# Tuning a nanobody against an antibiotic biosynthesis monooxygenase

The target is an antibiotic biosynthesis monooxygenase from Actinomycetes, or possibly one domain of it.

Target sequence: MVVFVNRLVLTGSAAELEQRYAKVADFMRAQDGIIRYRLLRSRKDPSVYFNVAEWTDQERFDRALKDPRFRSLLAPVLEVVTGEPYVTDVVLAGEAVQVG

Starting nanobody: QVQLVESGGGLVQAGGSLRLSCAASRRAGSLLTYAWFRQAPGKEREFVAKILVLYDWPTYGDSVKGRFTISRDKGKNTVYLQMDSLKPEDTAVYYCAADHRLIGRTTPELFAYWGQGTQVTVSS

Modelled complex:
């Protein structure tokens, strides 16, 4: 499993980012290998967002990035943010344990 | 520290070709956007071409589309601008610019690192 984490800083409006990103998200939901994604907004600095997407493996992630539809959907997003992307490995994970 | 050094400028006849190079310093391995801008005397800097390294996506200004090609040497921190079918109006100082971020816009102020520029002169 690989996790894509992209720190986004607004250069346009938050509403535009969220609207444009929803289209990228619709594309990603249909791709082989997607596990889950979230677009997160920092409470401390509302101009900062994080895109966190979990993929089964690097190959499927790379395949999605090479699809021409990805470029057409992502390009408008990049007009309203700058990005700082990282492809990461999971080194520790767990689920909440509730006292019961 | 990131340093960008342009080379390959010079004098060329209209209709000719030149290839510009932009070598980034060793510590530039994390650069994600490279761009070329140009500035003719008395004019503002004009966007020429950009490449997003992560995706290998080129973008071109309208005035150079179809004539110029931006490319990158994989494994080296070097970006090229192949300029074909040159016209006198292409005469300018050409600047390499770069940033650690993915930059989708063409606004010069968004780029953190700049070269010193290389002169291209196209004679009739």
């Amino acid at each position: 499993m690989v996790v894509f984490v992209n720190r986004l800083v607004l250069t346009g409006s938050a509403a535009e980012l969220e609207q444009r990103y929803a289209k990228v998200a619709d594309f990603m939901r249909a791709q082989d290998g997607i596990i889950r994604y979230r677009l997160l907004r920092s409470r401390k600095d509302p101009s900062v967002y994080f895109n966190v997407a979990e993929w089964t493996d690097q190959e499927r992630f790379d395949r999605a990035l090479k699809d021409p539809r990805f470029r057409s959907l992502l390009a408008p997003v990049l007009e309203v943010v700058t990005g700082e992307p990282y492809v990461t490995d999971v080194v520790l994970a767990g689920e909440a344990v509730q006292v019961g | 520290q990131v340093q960008l050094v342009e080379s390959g400028g010079g004098l060329v006849q209209a209709g000719g070709s030149l290839r510009l190079s932009c070598a980034a310093s060793r510590r530039a391995g994390s650069l994600l956007t490279y761009a070329w801008f140009r500035q003719a005397p008395g004019k503002e800097r004009e966007f020429v071409a950009k490449i997003l390294v992560l995706y290998d996506w080129p973008t071109y200004g309208d005035s150079v589309k179809g004539r110029f090609t931006i490319s990158r040497d994989k494994g080296k921190n070097t970006v090229y601008l192949q300029m074909d079918s040159l016209k006198p109006e292409d005469t300018a100082v050409y600047y390499c610019a770069a940033d650690h971020r993915l930059i989708g816009r063409t606004t010069p102020e968004l780029f953190a690192y700049w070269g010193q520029g290389t002169q291209v002169t196209v004679s009739s």

The site spans a helical patch, including target L65, F70, R71, L74 and L78, and a strand surface, including target T82 through P85. The nanobody's CDR2 and CDR3 loops reach both, while CDR1 rests against target P85.

All structures and binding effects here are computed, and none are measured. Numbering is sequential along each chain, not an antibody scheme. Each mutant changes the parent sequence, meaning the best nanobody so far, and is compared with it.

## Y55S

Problem: What happens when serine replaces this CDR2 tyrosine?

Solution: Predicted binding is reduced. Binder Y55 lies against target L65, F70 and L74, a hydrophobic patch that serine is probably too small to cover. The mutant has no reliable modelled placement.

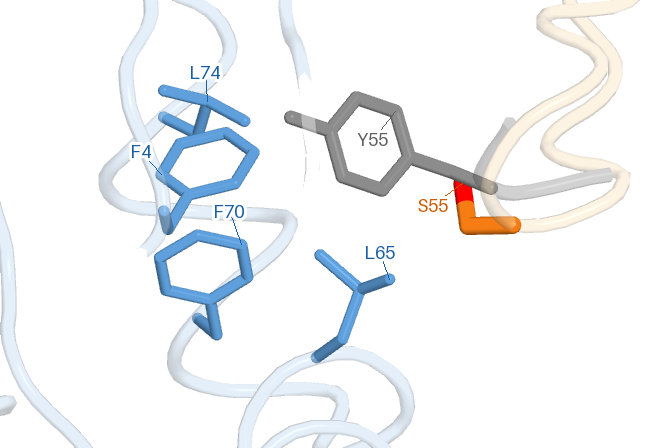
Y55S near target L65, F70 and L74, with the old side chain gray, the new one orange and target residues blue. Only one of the repeated predictions is pictured each time, with dashes for its possible hydrogen bonds; the text counts only contacts that most of the models share.

## L52D

Problem: How does aspartate fare at position 52 in CDR2?

Solution: Predicted affinity falls sharply. Binder L52 only grazes target L78, but a charge may be costly in such nonpolar surroundings. The mutant's own contacts are uncertain.

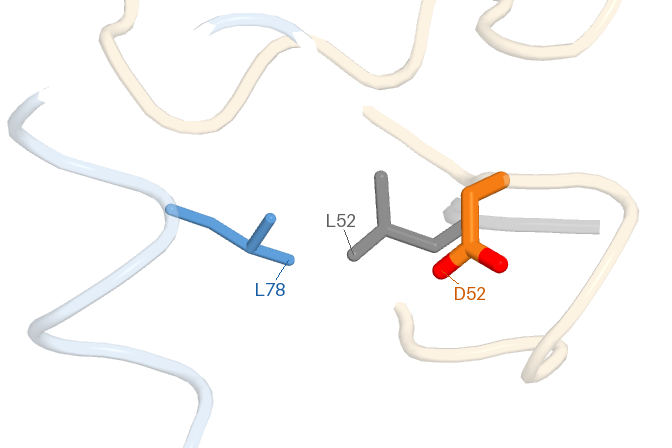
L52D beside target L78.

## I103M

Problem: What does a flexible methionine do here in CDR3?

Solution: The change is predicted to be neutral and is not kept. Both side chains merely brush target T82, so little seems to be at stake.

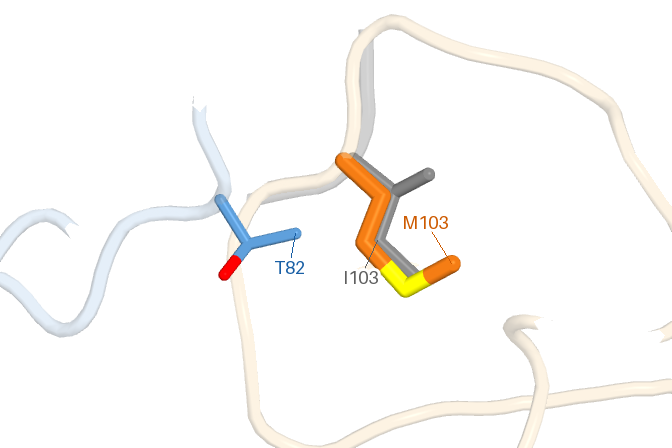
I103M beside target T82.

## L52F and I103R

Problem: What about a ring in CDR2 plus a charge in CDR3?

Solution: The pair underperforms in silico, with no dependable pose. The original residues lightly touch target L78 and T82, respectively. Added bulk, added charge or both could be responsible.

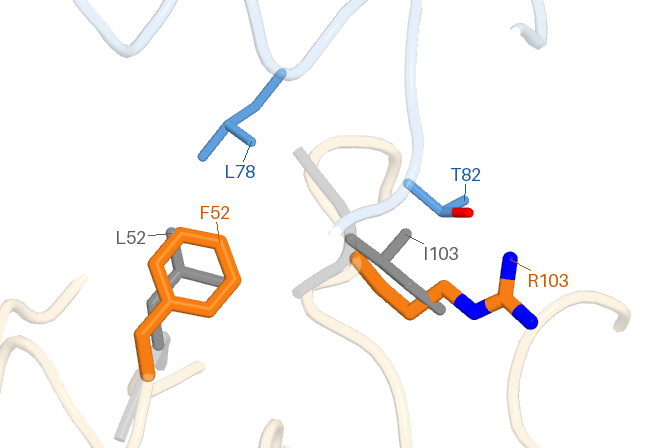
L52F and I103R with target L78 and T82.

## T59A

Problem: Does trimming this CDR2 threonine matter?

Solution: Predicted binding is essentially unchanged. Threonine and alanine both skim target R71, suggesting the hydroxyl contributes little in this parent sequence. Binder T59 stays.

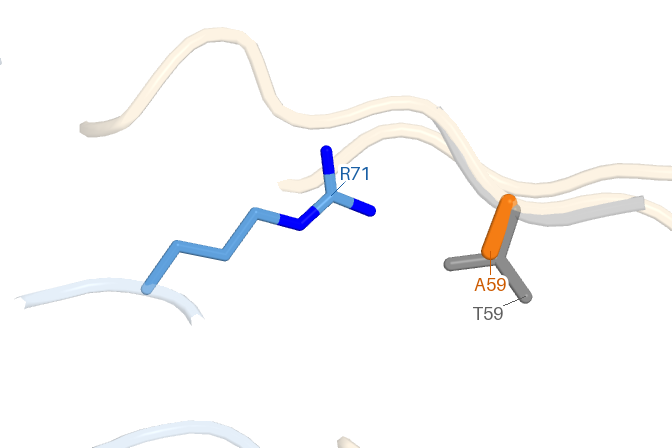
T59A beside target R71.

## L102R

Problem: How does arginine compare with this CDR3 leucine?

Solution: It is predicted to be strongly deleterious. Binder L102 nestles against target G83 and P85 and shares a backbone hydrogen bond with G83. A long, charged side chain may not fit there, though the mutant cannot be placed with confidence.

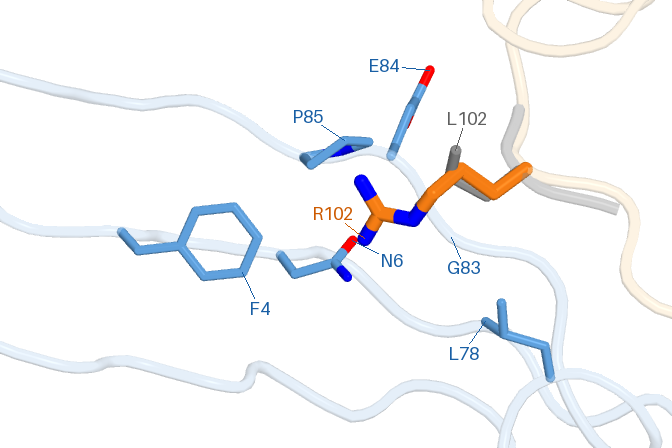
L102R laid onto the parent sequence's pose, with target F4, N6, L78, G83 and P85.

## R101H

Problem: What follows from putting histidine at CDR3 position 101?

Solution: Predicted affinity falls, and the bound arrangement is unclear. Binder R101 lies along target T82 and E84. Shorter and mostly uncharged, histidine may complement that acidic spot less well.

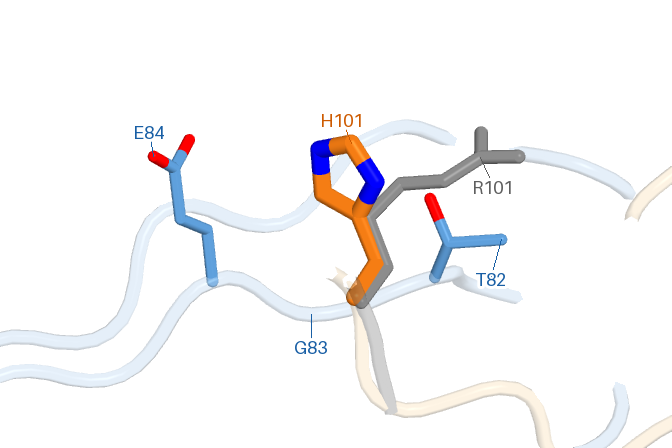
R101H with target T82, G83 and E84.

## G104R and L110I

Problem: What do these CDR3 changes do together?

Solution: They are predicted to weaken binding greatly, leaving no trustworthy pose. Binder G104 forms a backbone hydrogen bond with target L78, while binder L110 hardly reaches target T11. Crowding at the glycine is plausible, but neither change is tested alone.

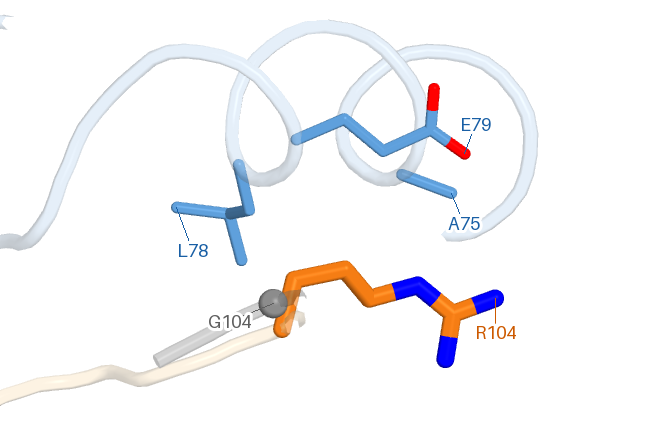
G104R with target A75, L78 and E79.

## Y55N

Problem: How does asparagine do at position 55?

Solution: Predicted binding is greatly reduced. A small polar amide seems a poor substitute for a ring against target L65, F70 and L74. Without a reliable pose, contacts cannot explain why the loss exceeds serine's.

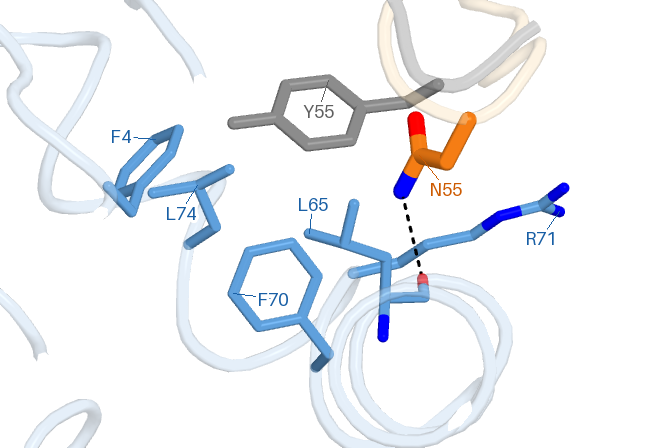
Y55N with target L65, F70, R71 and L74.

## Y55T

Problem: What does branched threonine do in the same place?

Solution: This mutant underperforms in silico. Of tyrosine's contacts, only a faint touch on target L65 remains. Binder R105 gains a hydrogen bond to the backbone of target T11, apparently too little compensation.

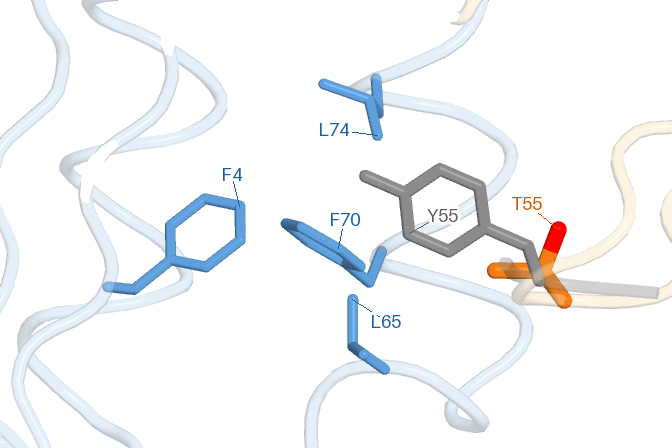
Y55T with target L65, F70 and L74.

## W57Y and P58Q

Problem: What comes of changing these CDR2 neighbours?

Solution: The combination is predicted to be deleterious, and its placement is uncertain. Binder W57 covers target F70, R71 and L74, and the backbone of binder P58 hydrogen-bonds to that arginine. A smaller ring or a looser loop could each explain the loss.

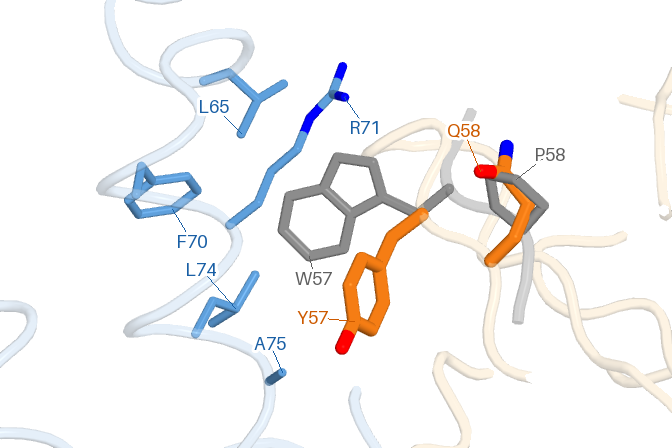
W57Y and P58Q with target F70, R71 and L74.

## L52I

Problem: Does swapping this leucine for its isomer matter?

Solution: Predicted affinity rises, and L52I joins the parent sequence. Either residue only grazes target L78, so contacts do not explain the gain. Isoleucine may support CDR2 better while staying similar in size and nonpolar.

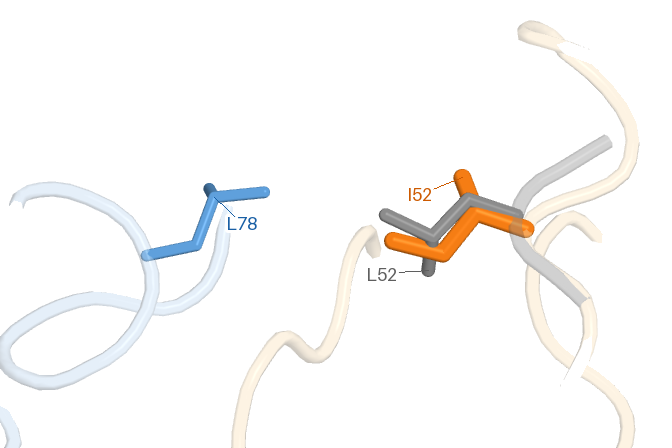
L52I beside target L78.

## R101L and I103L

Problem: How does CDR3 fare with leucine at both positions?

Solution: Predicted binding is reduced. Binder L101 still meets target E84 but loses T82, which binder position 103 brushes as before. Together with R101H, this suggests arginine's reach and charge matter, although I103L may contribute.

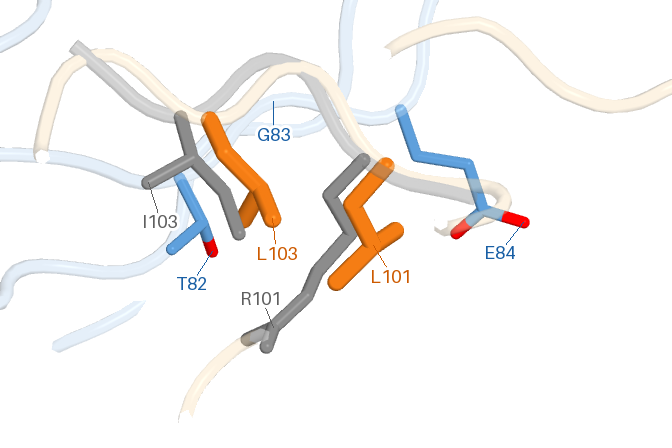
R101L and I103L with target T82, G83 and E84.

## L32Q

Problem: What happens when this CDR1 leucine becomes glutamine?

Solution: The mutant outperforms its parent sequence by a wide margin in silico, and L32Q is carried forward. Glutamine keeps the contact with target P85, and binder L54 now also reaches target F4. The benefit may be indirect, through how CDR2 settles.

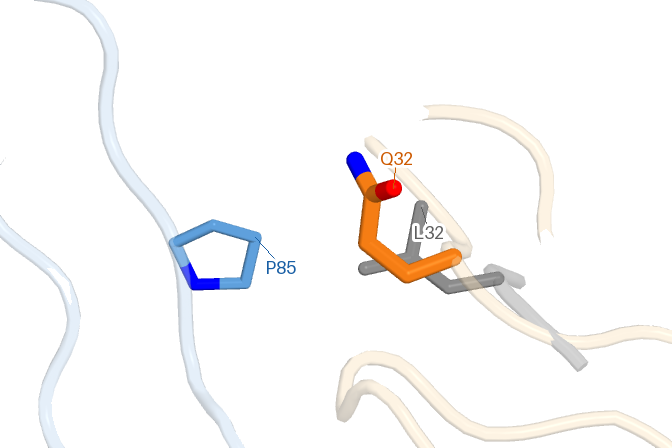
L32Q beside target P85.

## Y55F

Problem: What is the effect of removing just the tyrosine hydroxyl?

Solution: The change is predicted to weaken binding. The ring still covers target L65, F70 and L74, but nearby contacts shift. Binder W57 trades target F70 for A75, and target R71 hydrogen-bonds to the backbones of binder F55 and D56 instead of P58. The hydroxyl may help position the loop.

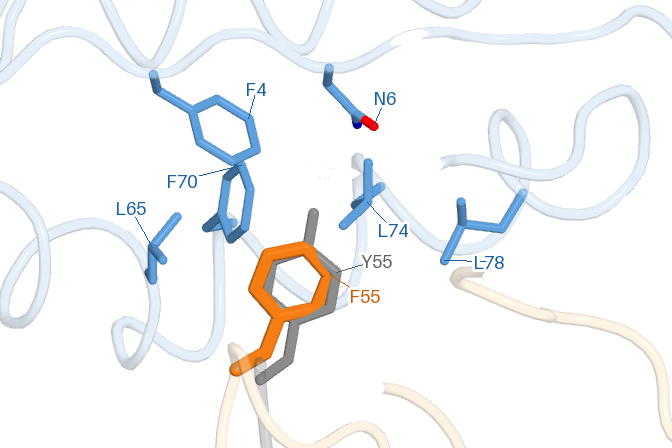
Y55F with target F4, N6, L65, F70 and L74.

## A28G and L54F

Problem: What about glycine in CDR1 with phenylalanine in CDR2?

Solution: Predicted binding is improved, and both changes enter the parent sequence. Binder F54 retains target F4 and P85 and adds F61 and V87, while binder position 28 makes no lasting contact either way. Fuller hydrophobic packing is a plausible cause, but the two effects are not separated.

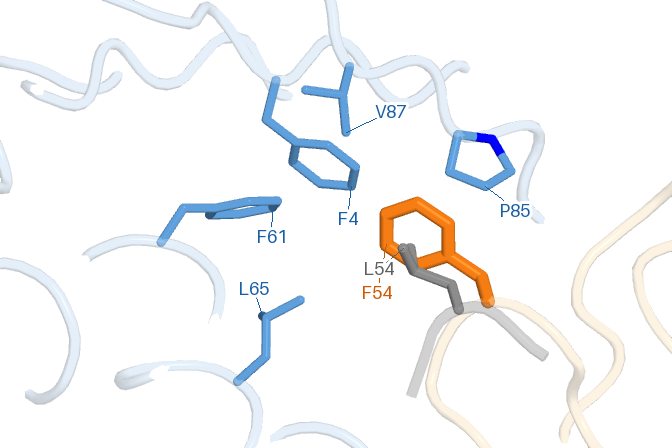
L54F with target F4, F61, P85 and V87.

## L102H

Problem: How does histidine fare at CDR3 position 102?

Solution: Predicted affinity drops steeply, so leucine stays. Histidine preserves the packing against target G83 and P85 and the backbone bond, though binder T59 loses a hydrogen bond it now makes to target R71. Contacts hardly explain so large a loss. As with arginine, polarity or shape may be at fault.

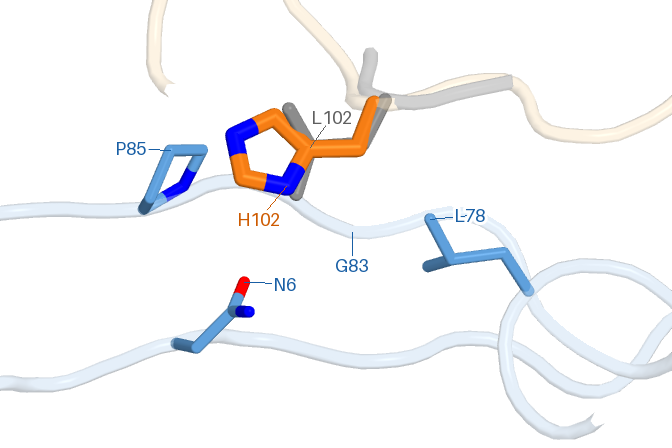
L102H with target N6, L78, G83 and P85.

## The final design

The best design carries A28G, L32Q, L52I and L54F. It far outperforms the starting nanobody in silico, and its interface is modelled with confidence.

Final sequence: QVQLVESGGGLVQAGGSLRLSCAASRRGGSLQTYAWFRQAPGKEREFVAKIIVFYDWPTYGDSVKGRFTISRDKGKNTVYLQMDSLKPEDTAVYYCAADHRLIGRTTPELFAYWGQGTQVTVSS

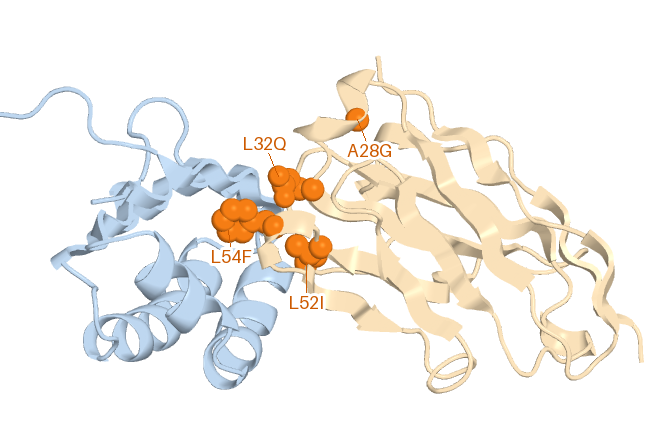
The final complex, with the target pale blue, the binder pale orange and side chains that differ from the start as orange spheres.

## What this target wants

On the helical patch, the predictions favor large aromatics: binder Y55 against target L65, F70 and L74, and binder W57 against target F70, R71 and L74. Binder P58 and T59 add hydrogen bonds to target R71.

On the strands, they favor nonpolar binder L102, its backbone paired with target G83, and long, positive binder R101 beside target T82 and E84. They also favor binder Q32 by target P85, compact, nonpolar binder I52 and, in company with G28, binder F54 among target F4, F61, P85 and V87.

The predictions argue against shrinking binder Y55 or removing its hydroxyl, placing aspartate at 52, putting bulky polar residues at 102, and giving up R101. Replacing binder W57, P58 or G104 also looks risky, though that evidence comes only from paired changes.